# Tuning a two-helix minibinder against a HicB antitoxin

The surface this binder covered ran from exposed strands, across a loop, to a helix bearing aromatic side chains, with acidic residues scattered along the way. It belongs to a HicB family antitoxin from a type II toxin-antitoxin system in Bacillales.

Target sequence: MTILTYKGYTGVIDLDVDEGILHGEVVDLKDTITFQGETIPEMKKAFHDSVDDYLDFCASEGVQPEKPFSGNFMLRVGPRRHKFINKAALHSGESINVWASKKLMEAALDELEEVERHEKNDLEKV

The 65-residue starting binder: SERRKIRSAIASRSKVFRRNAADYLEEIENADSDAERDELIEEFAFNVRYVARQFKKLRKKLAAA

Predicted complex (target, then binder):
């Protein structure tokens, strides 16, 4: 998976093997921004142009552009996990939203500590 | 093959928009207050205007190709 960044937005690229074209979309955003190209340099340009076009449209409409990481996203956990998550939240005296948000952040921090440990080990290599 | 690229762009944007719209509609349905729901509806309305503009641009490119 190829990831691009520009002006705080994140784009991901996917290959359409049948059409021989690259497709891209801006992720972590409710507004729909897509772009296409046949090469990576074309995709970088298309991504930048699409973000700029979106920002220009927002300005022309007097609307503040959506920023990624709004703090809202949806998880489809299924009925079994939903039941256990609900029980855990009730046990802790918290809403599902509060309980789950806390647990997700704890898991994220644990993951990032492992990344830092690997980076430290690489820096000690001479 | 410029026409093929433009048709592929239309299909791709439609697919991504359908997914994002479904998420919007679920948020609207699950909103905690009438004020939050109204704000989500206005945000969705803006998103539709932007997507419609992008489809119009692609249609013009297709007609010119």
């Amino acid at each position: 998976m190829t990831i691009l960044t520009y002006k705080g937005y994140t784009g991901v690229i996917d290959l359409d093997v049948d059409e021989g074209i690259l497709h891209g979309e801006v992720v972590d955003l409710k507004d729909t921004i897509t772009f296409q190209g046949e090469t990576i340099p074309e995709m970088k340009k298309a991504f930048h142009d699409s973000v700029d076009d979106y920002l220009d449209f927002c300005a022309s409409e007097g609307v503040q552009p959506e920023k990624p990481f709004s703090g809202n996203f949806m998880l489809r956990v299924g009925p079994r996990r939903h039941k256990f998550i609900n029980k855990a939240a009730l046990h802790s005296g918290e809403s599902i939203n509060v309980w789950a948000s806390k647990k997700l952040m704890e898991a994220a921090l644990d993951e990032l500590e492992e990344v830092e440990r690997h980076e430290k080990n690489d820096l000690e290599k001479v | 093959s410029e026409r093929r690229k433009i048709r592929s762009a239309i299909a791709s944007r439609s697919k991504v928009f359908r997914r994002n719209a479904a998420d919007y509609l679920e948020e609207i349905e699950n909103a905690d207050s009438d004020a939050e729901r109204d704000e989500l509806i206005e945000e969705f309305a803006f998103n539709v205007r932007y997507v419609a503009r992008q489809f119009k641009k692609l249609r013009k490119k297709l007609a010119a190709a």

The binder laid its first helix along the strands and its second against the target's helix. All structures and binding outcomes here were computed, not measured. Each variant was made from the best design so far and compared with it.

## K57Q

K57Q was predicted to leave binding about unchanged. The lysine, on the second helix, had formed a salt bridge with target D53, whereas glutamine found no lasting partner. That bridge appeared dispensable, but the starting design stayed.

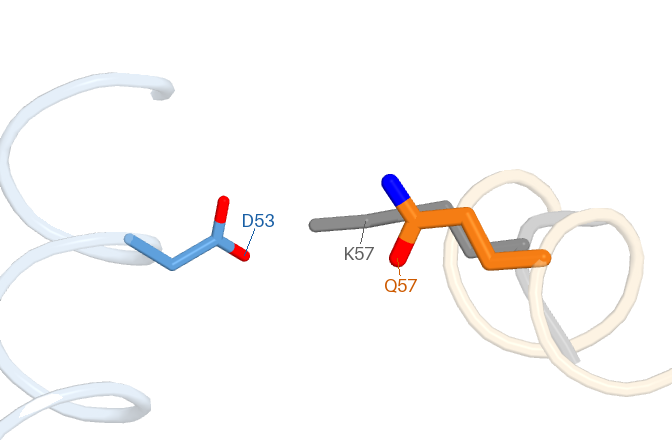
K57Q beside target D53, with the old side chain in gray, the new one in orange and target residues in blue. Throughout, dashed lines are the polar contacts of just the one model drawn; some don't hold up in repeat predictions, and the text doesn't count them.

## A9Y and S12L

With A9Y and S12L, the binder was expected to hold about as tightly. On the first helix, Y9 rested against target Q36 as alanine had, while L12 traded a hydrogen bond to target H23 for packing against T34. Neither mutation was kept.

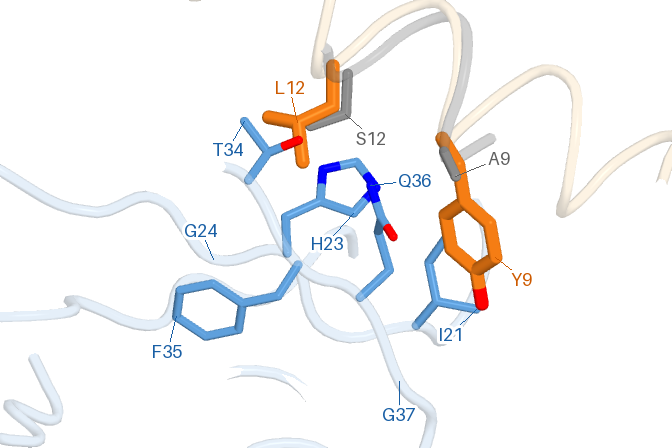
A9Y and S12L near target H23, T34 and Q36.

## N47G

Introducing N47G gave the target a tighter predicted partner. The second-helix asparagine had hydrogen-bonded to target D31 and the K30 backbone. Glycine only grazed D31, and binder E43 lost its salt bridge to target K30. Lost contacts do not explain a gain, though the target's loop may have preferred the extra room. N47G was carried forward.

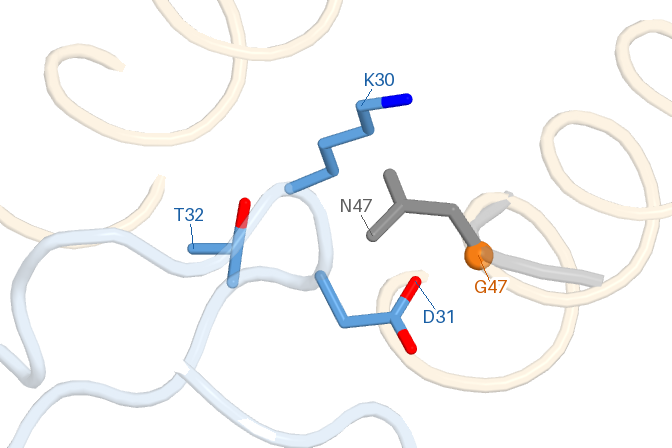
N47G beside target K30, D31 and T32.

## S12Q and R13L

The pair S12Q and R13L outperformed the best design so far in the prediction. Serine had simply leaned on target H23; glutamine also reached T34 and hydrogen-bonded to Q36 and the G24 backbone. Leucine gave up arginine's hydrogen bonds to target T32 and T34. Fuller coverage of the strands may have outweighed that loss, but neither mutation was tried alone. Both were kept.

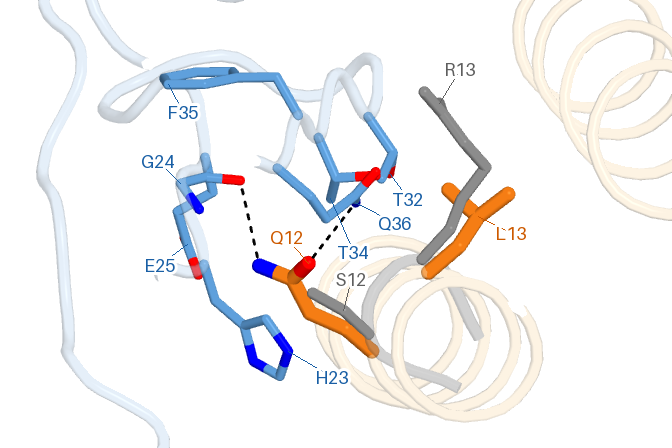
S12Q and R13L with target H23, G24, T32, T34 and Q36.

## E36D

Carrying E36D, the binder was computed to be about as strong as before. Neither acid at this second-helix position engaged the target consistently. Binder N30 lost contact with target R76 at no apparent cost, and E36 stayed.

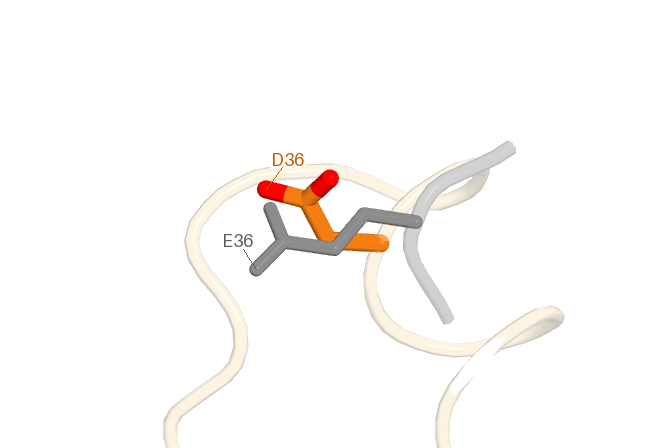
E36D, with no target residue close enough to draw.

## Y50F

Y50F had a roughly neutral influence on modelled binding. Removing the hydroxyl erased a hydrogen bond to target D53, while the ring still lay against Y54 and F57 on the target's helix. The hydroxyl therefore seemed to add little here. Tyrosine was retained.

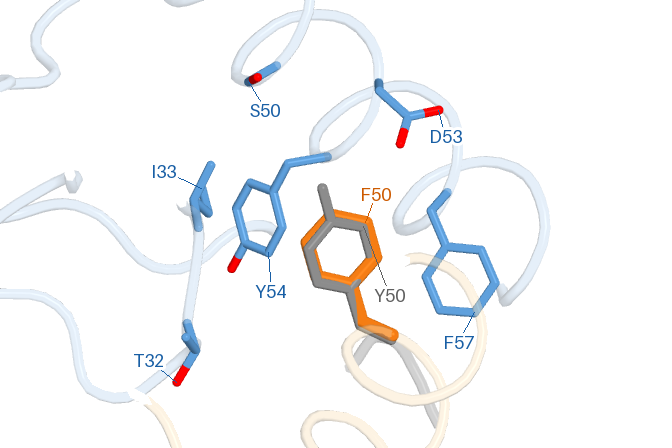
Y50F against target D53, Y54 and F57.

## I6V, G47R and Y50F

Together, I6V, G47R and Y50F were predicted to make a poorer binder. Position 6 made no lasting target contact, and Y50F alone had been neutral, which cast suspicion on R47. It formed salt bridges with target D31 and E66 but pressed against the positive K30. Crowding or repulsion may have outweighed the bridges. The set was dropped.

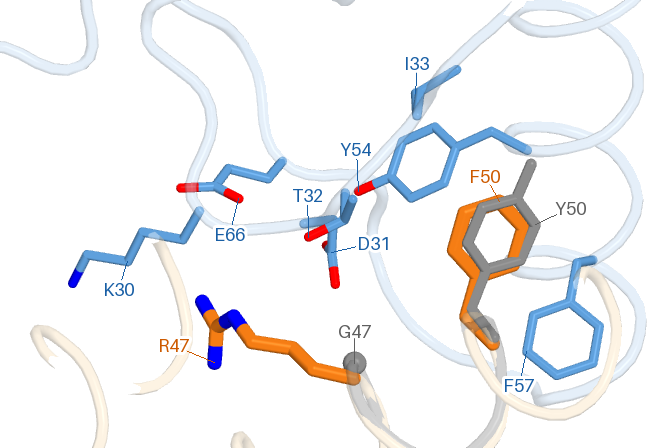
Y50F and G47R near target K30, D31, Y54, F57 and E66.

## F46W

With F46W, the binder was expected to bind less tightly. The larger ring on the second helix gained target Y54 and lost E61, while binder Y50 lost its hydrogen bond to target D53. That bond had seemed expendable, so the contacts gave no clear explanation; tryptophan may have been too bulky. F46 stayed.

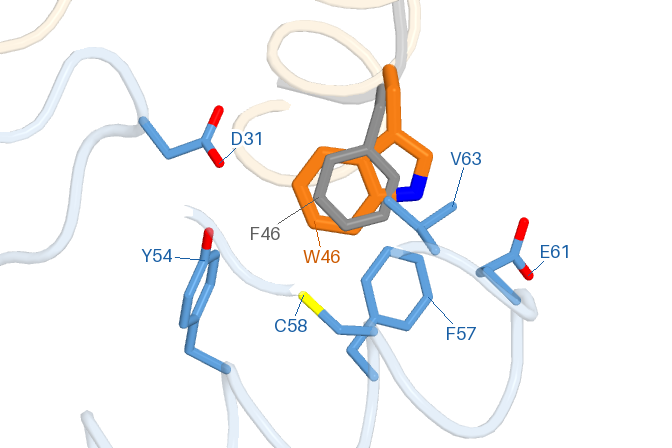
F46W among target D31, Y54, F57, C58, E61 and V63.

## A9L and N20D

Introducing A9L and N20D produced a far looser predicted partner. Yet L9 still touched target Q36, and D20 still hydrogen-bonded to target T32. Since position 9 had accepted tyrosine earlier, the likelier cause was a new negative charge near target D31, although this was not isolated. Both were discarded.

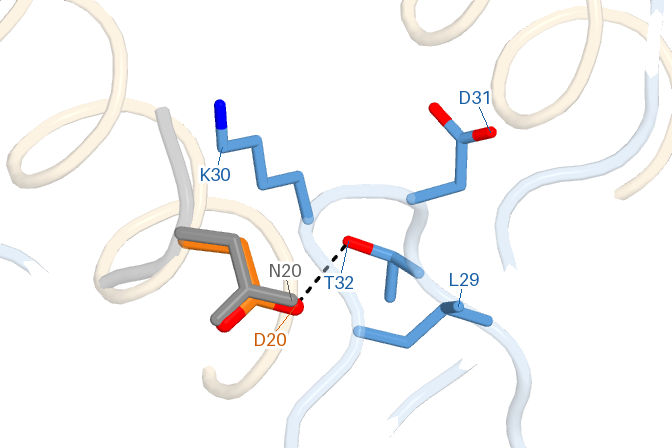
N20D beside target K30, D31 and T32.

## Q12Y, E43R and F46Y

The combination of Q12Y, E43R and F46Y was computed to beat the best design so far. Y12 gave up glutamine's hydrogen bonds and spread across target D14, H23, G24 and T34. Where E43 had brushed the like-charged target D31, R43 formed a salt bridge with it, hydrogen-bonded to the Q64 backbone and lay against E66. Y46 kept only target V63 from phenylalanine's broad footprint.

Aromatic packing and better charge matching plausibly helped, but the credit could not be divided. All three mutations were carried forward.

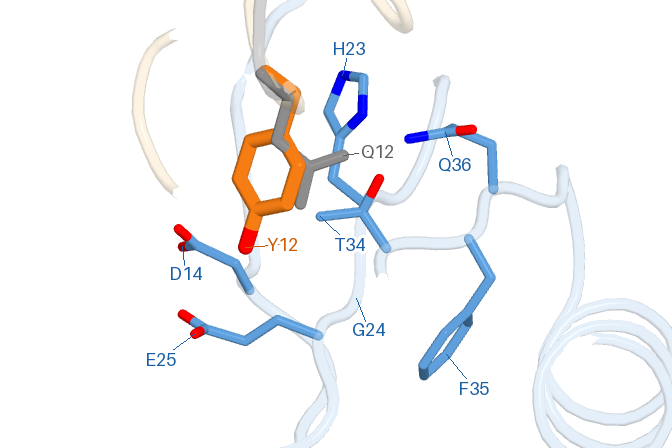
Q12Y over target D14, H23, G24 and T34.

## E26V

Carrying E26V, the binder was predicted to be little different. Valine on the first helix surrendered a salt bridge to target R76 and packing against M74, suggesting that these contributed little. E26 stayed.

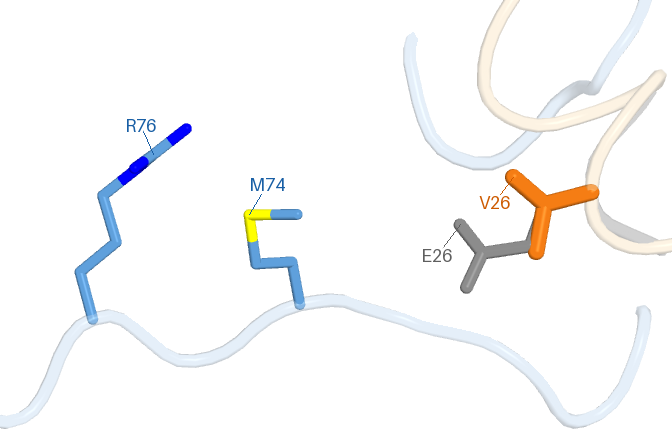
E26V near target M74 and R76.

## F17L, R49Y and Y50T

F17L, R49Y and Y50T strongly disfavored modelled binding. L17 still met target T32, but Y49 exchanged a salt bridge with target E61 for contact with F57. T50 only skimmed target Y54 and F57, where tyrosine had nestled. Losing that ring was a plausible cause, perhaps compounded by the missing bridge. None was kept.

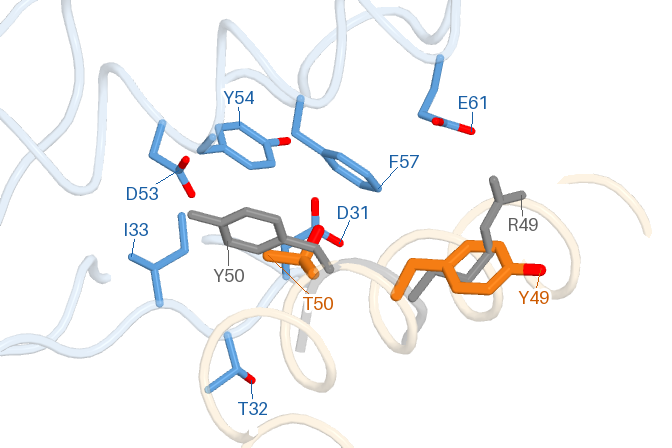
Y50T and R49Y facing target D53, Y54, F57 and E61.

## K5N, Y12A and F17D

K5N, Y12A and F17D were predicted to leave a far poorer binder. N5 replaced a salt bridge to target E38 with a hydrogen bond, and A12 reached only target H23. D17 largely withdrew from target T32 and brought charge to a formerly nonpolar contact. Any of these could have hurt, and all were dropped.

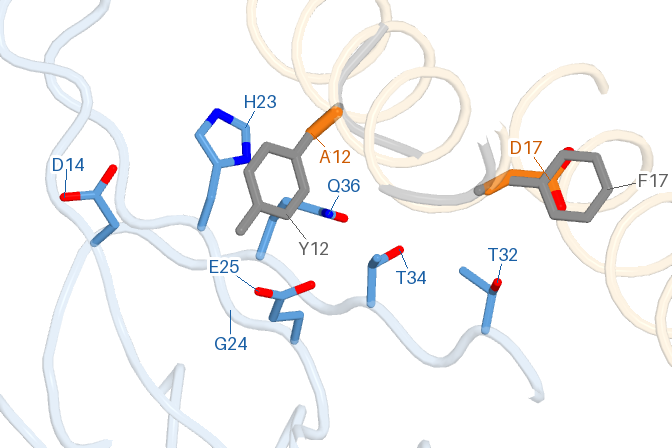
Y12A and F17D with target D14, H23, T32 and T34.

## K5Q and R43V

With K5Q and R43V, the binder was expected to hold far less tightly. Q5 hydrogen-bonded to target E38 where lysine had paired charges, and V43 lost arginine's hold on target D31, Q64 and E66. Removing positive charges from opposite these acids probably did the damage, in unknown shares. K5 and R43 stayed.

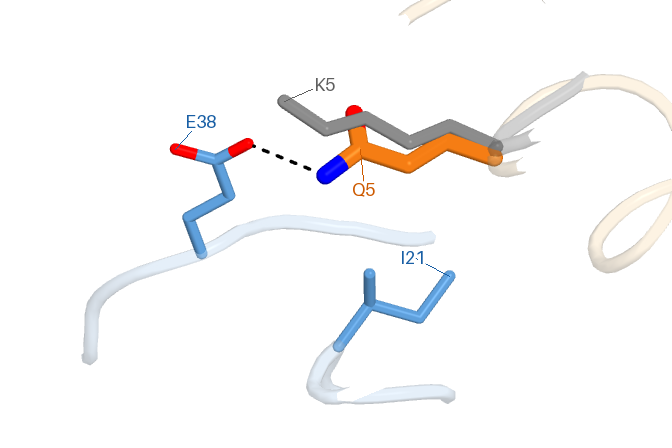
K5Q beside target I21 and E38.

## Y24G, Y50D and K57R

Introducing Y24G, Y50D and K57R gave a much looser predicted partner. R57 preserved the bridge to target D53, but G24 abandoned target K30, and glycine can destabilize a helix. D50 lost target Y54 and placed an acid near target D53. The result again fitted a need for a ring at position 50, without proving it. The variant was set aside.

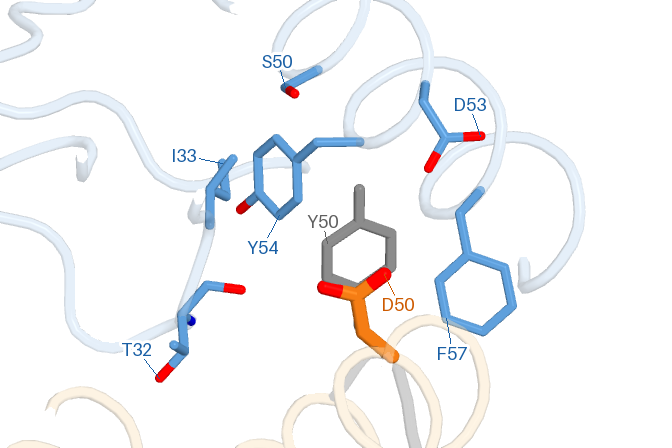
Y50D near target D53, Y54 and F57.

## S8D, L13F and Q54F

The set S8D, L13F and Q54F fell far below the best design so far in the prediction. D8 lost serine's hydrogen bonds to target D18 and H23 and sat near the acidic E19. F13 added packing against target T32, while F54 hardly reached target T34. Repulsion at position 8 was a reasonable suspect, though the new rings may also have fitted poorly. None was kept.

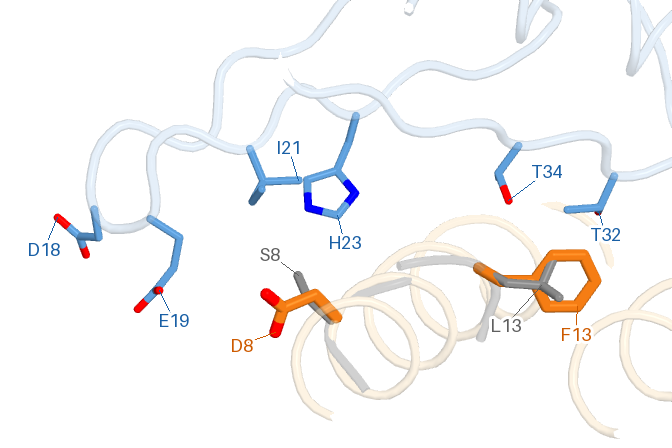
S8D and L13F with target D18, E19, H23, T32 and T34.

## The resulting design: S12Y, R13L, E43R, F46Y and N47G

The best design overall came from the Q12Y, E43R and F46Y variant, which inherited N47G and R13L. It was predicted to bind far better than the start, with a confidently modelled interface.

Final sequence: SERRKIRSAIAYLSKVFRRNAADYLEEIENADSDAERDELIERFAYGVRYVARQFKKLRKKLAAA

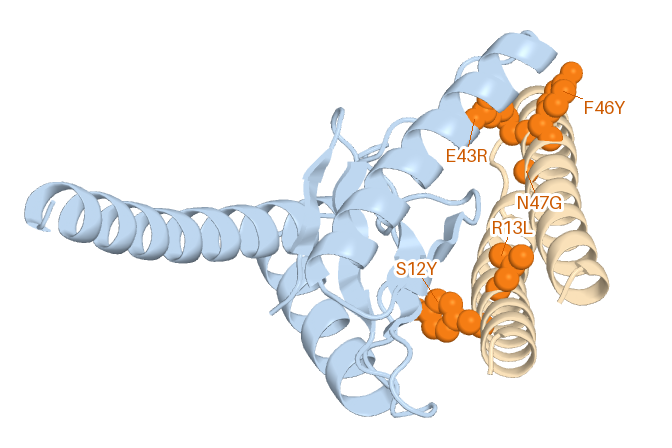
The whole final complex, with the target in pale blue, the binder in pale orange and side chains that differ from the start as orange spheres.

## What this target wants

The predictions favored an aromatic side chain on each binder helix: tyrosine at 12, over target H23 and T34, and tyrosine or phenylalanine at 50, against target Y54 and F57. They also favored positive residues at binder positions 5, 43 and perhaps 49, facing target E38, D31 and E61 respectively. Glycine at 47 was the only improvement shown in isolation, so the other preferences remain inferences from combined mutations.

Designs fared better with neutral hydrogen-bonding residues at binder positions 8 and 20 and with rings retained at 17 and 24, while the salt bridges from 26 and 57 appeared optional. The predictions argued against tryptophan at 46 and, less directly, against arginine at 47, small residues at 12 or 50, and acids at 8, 17, 20 or 50, where the binder faced an already acidic surface.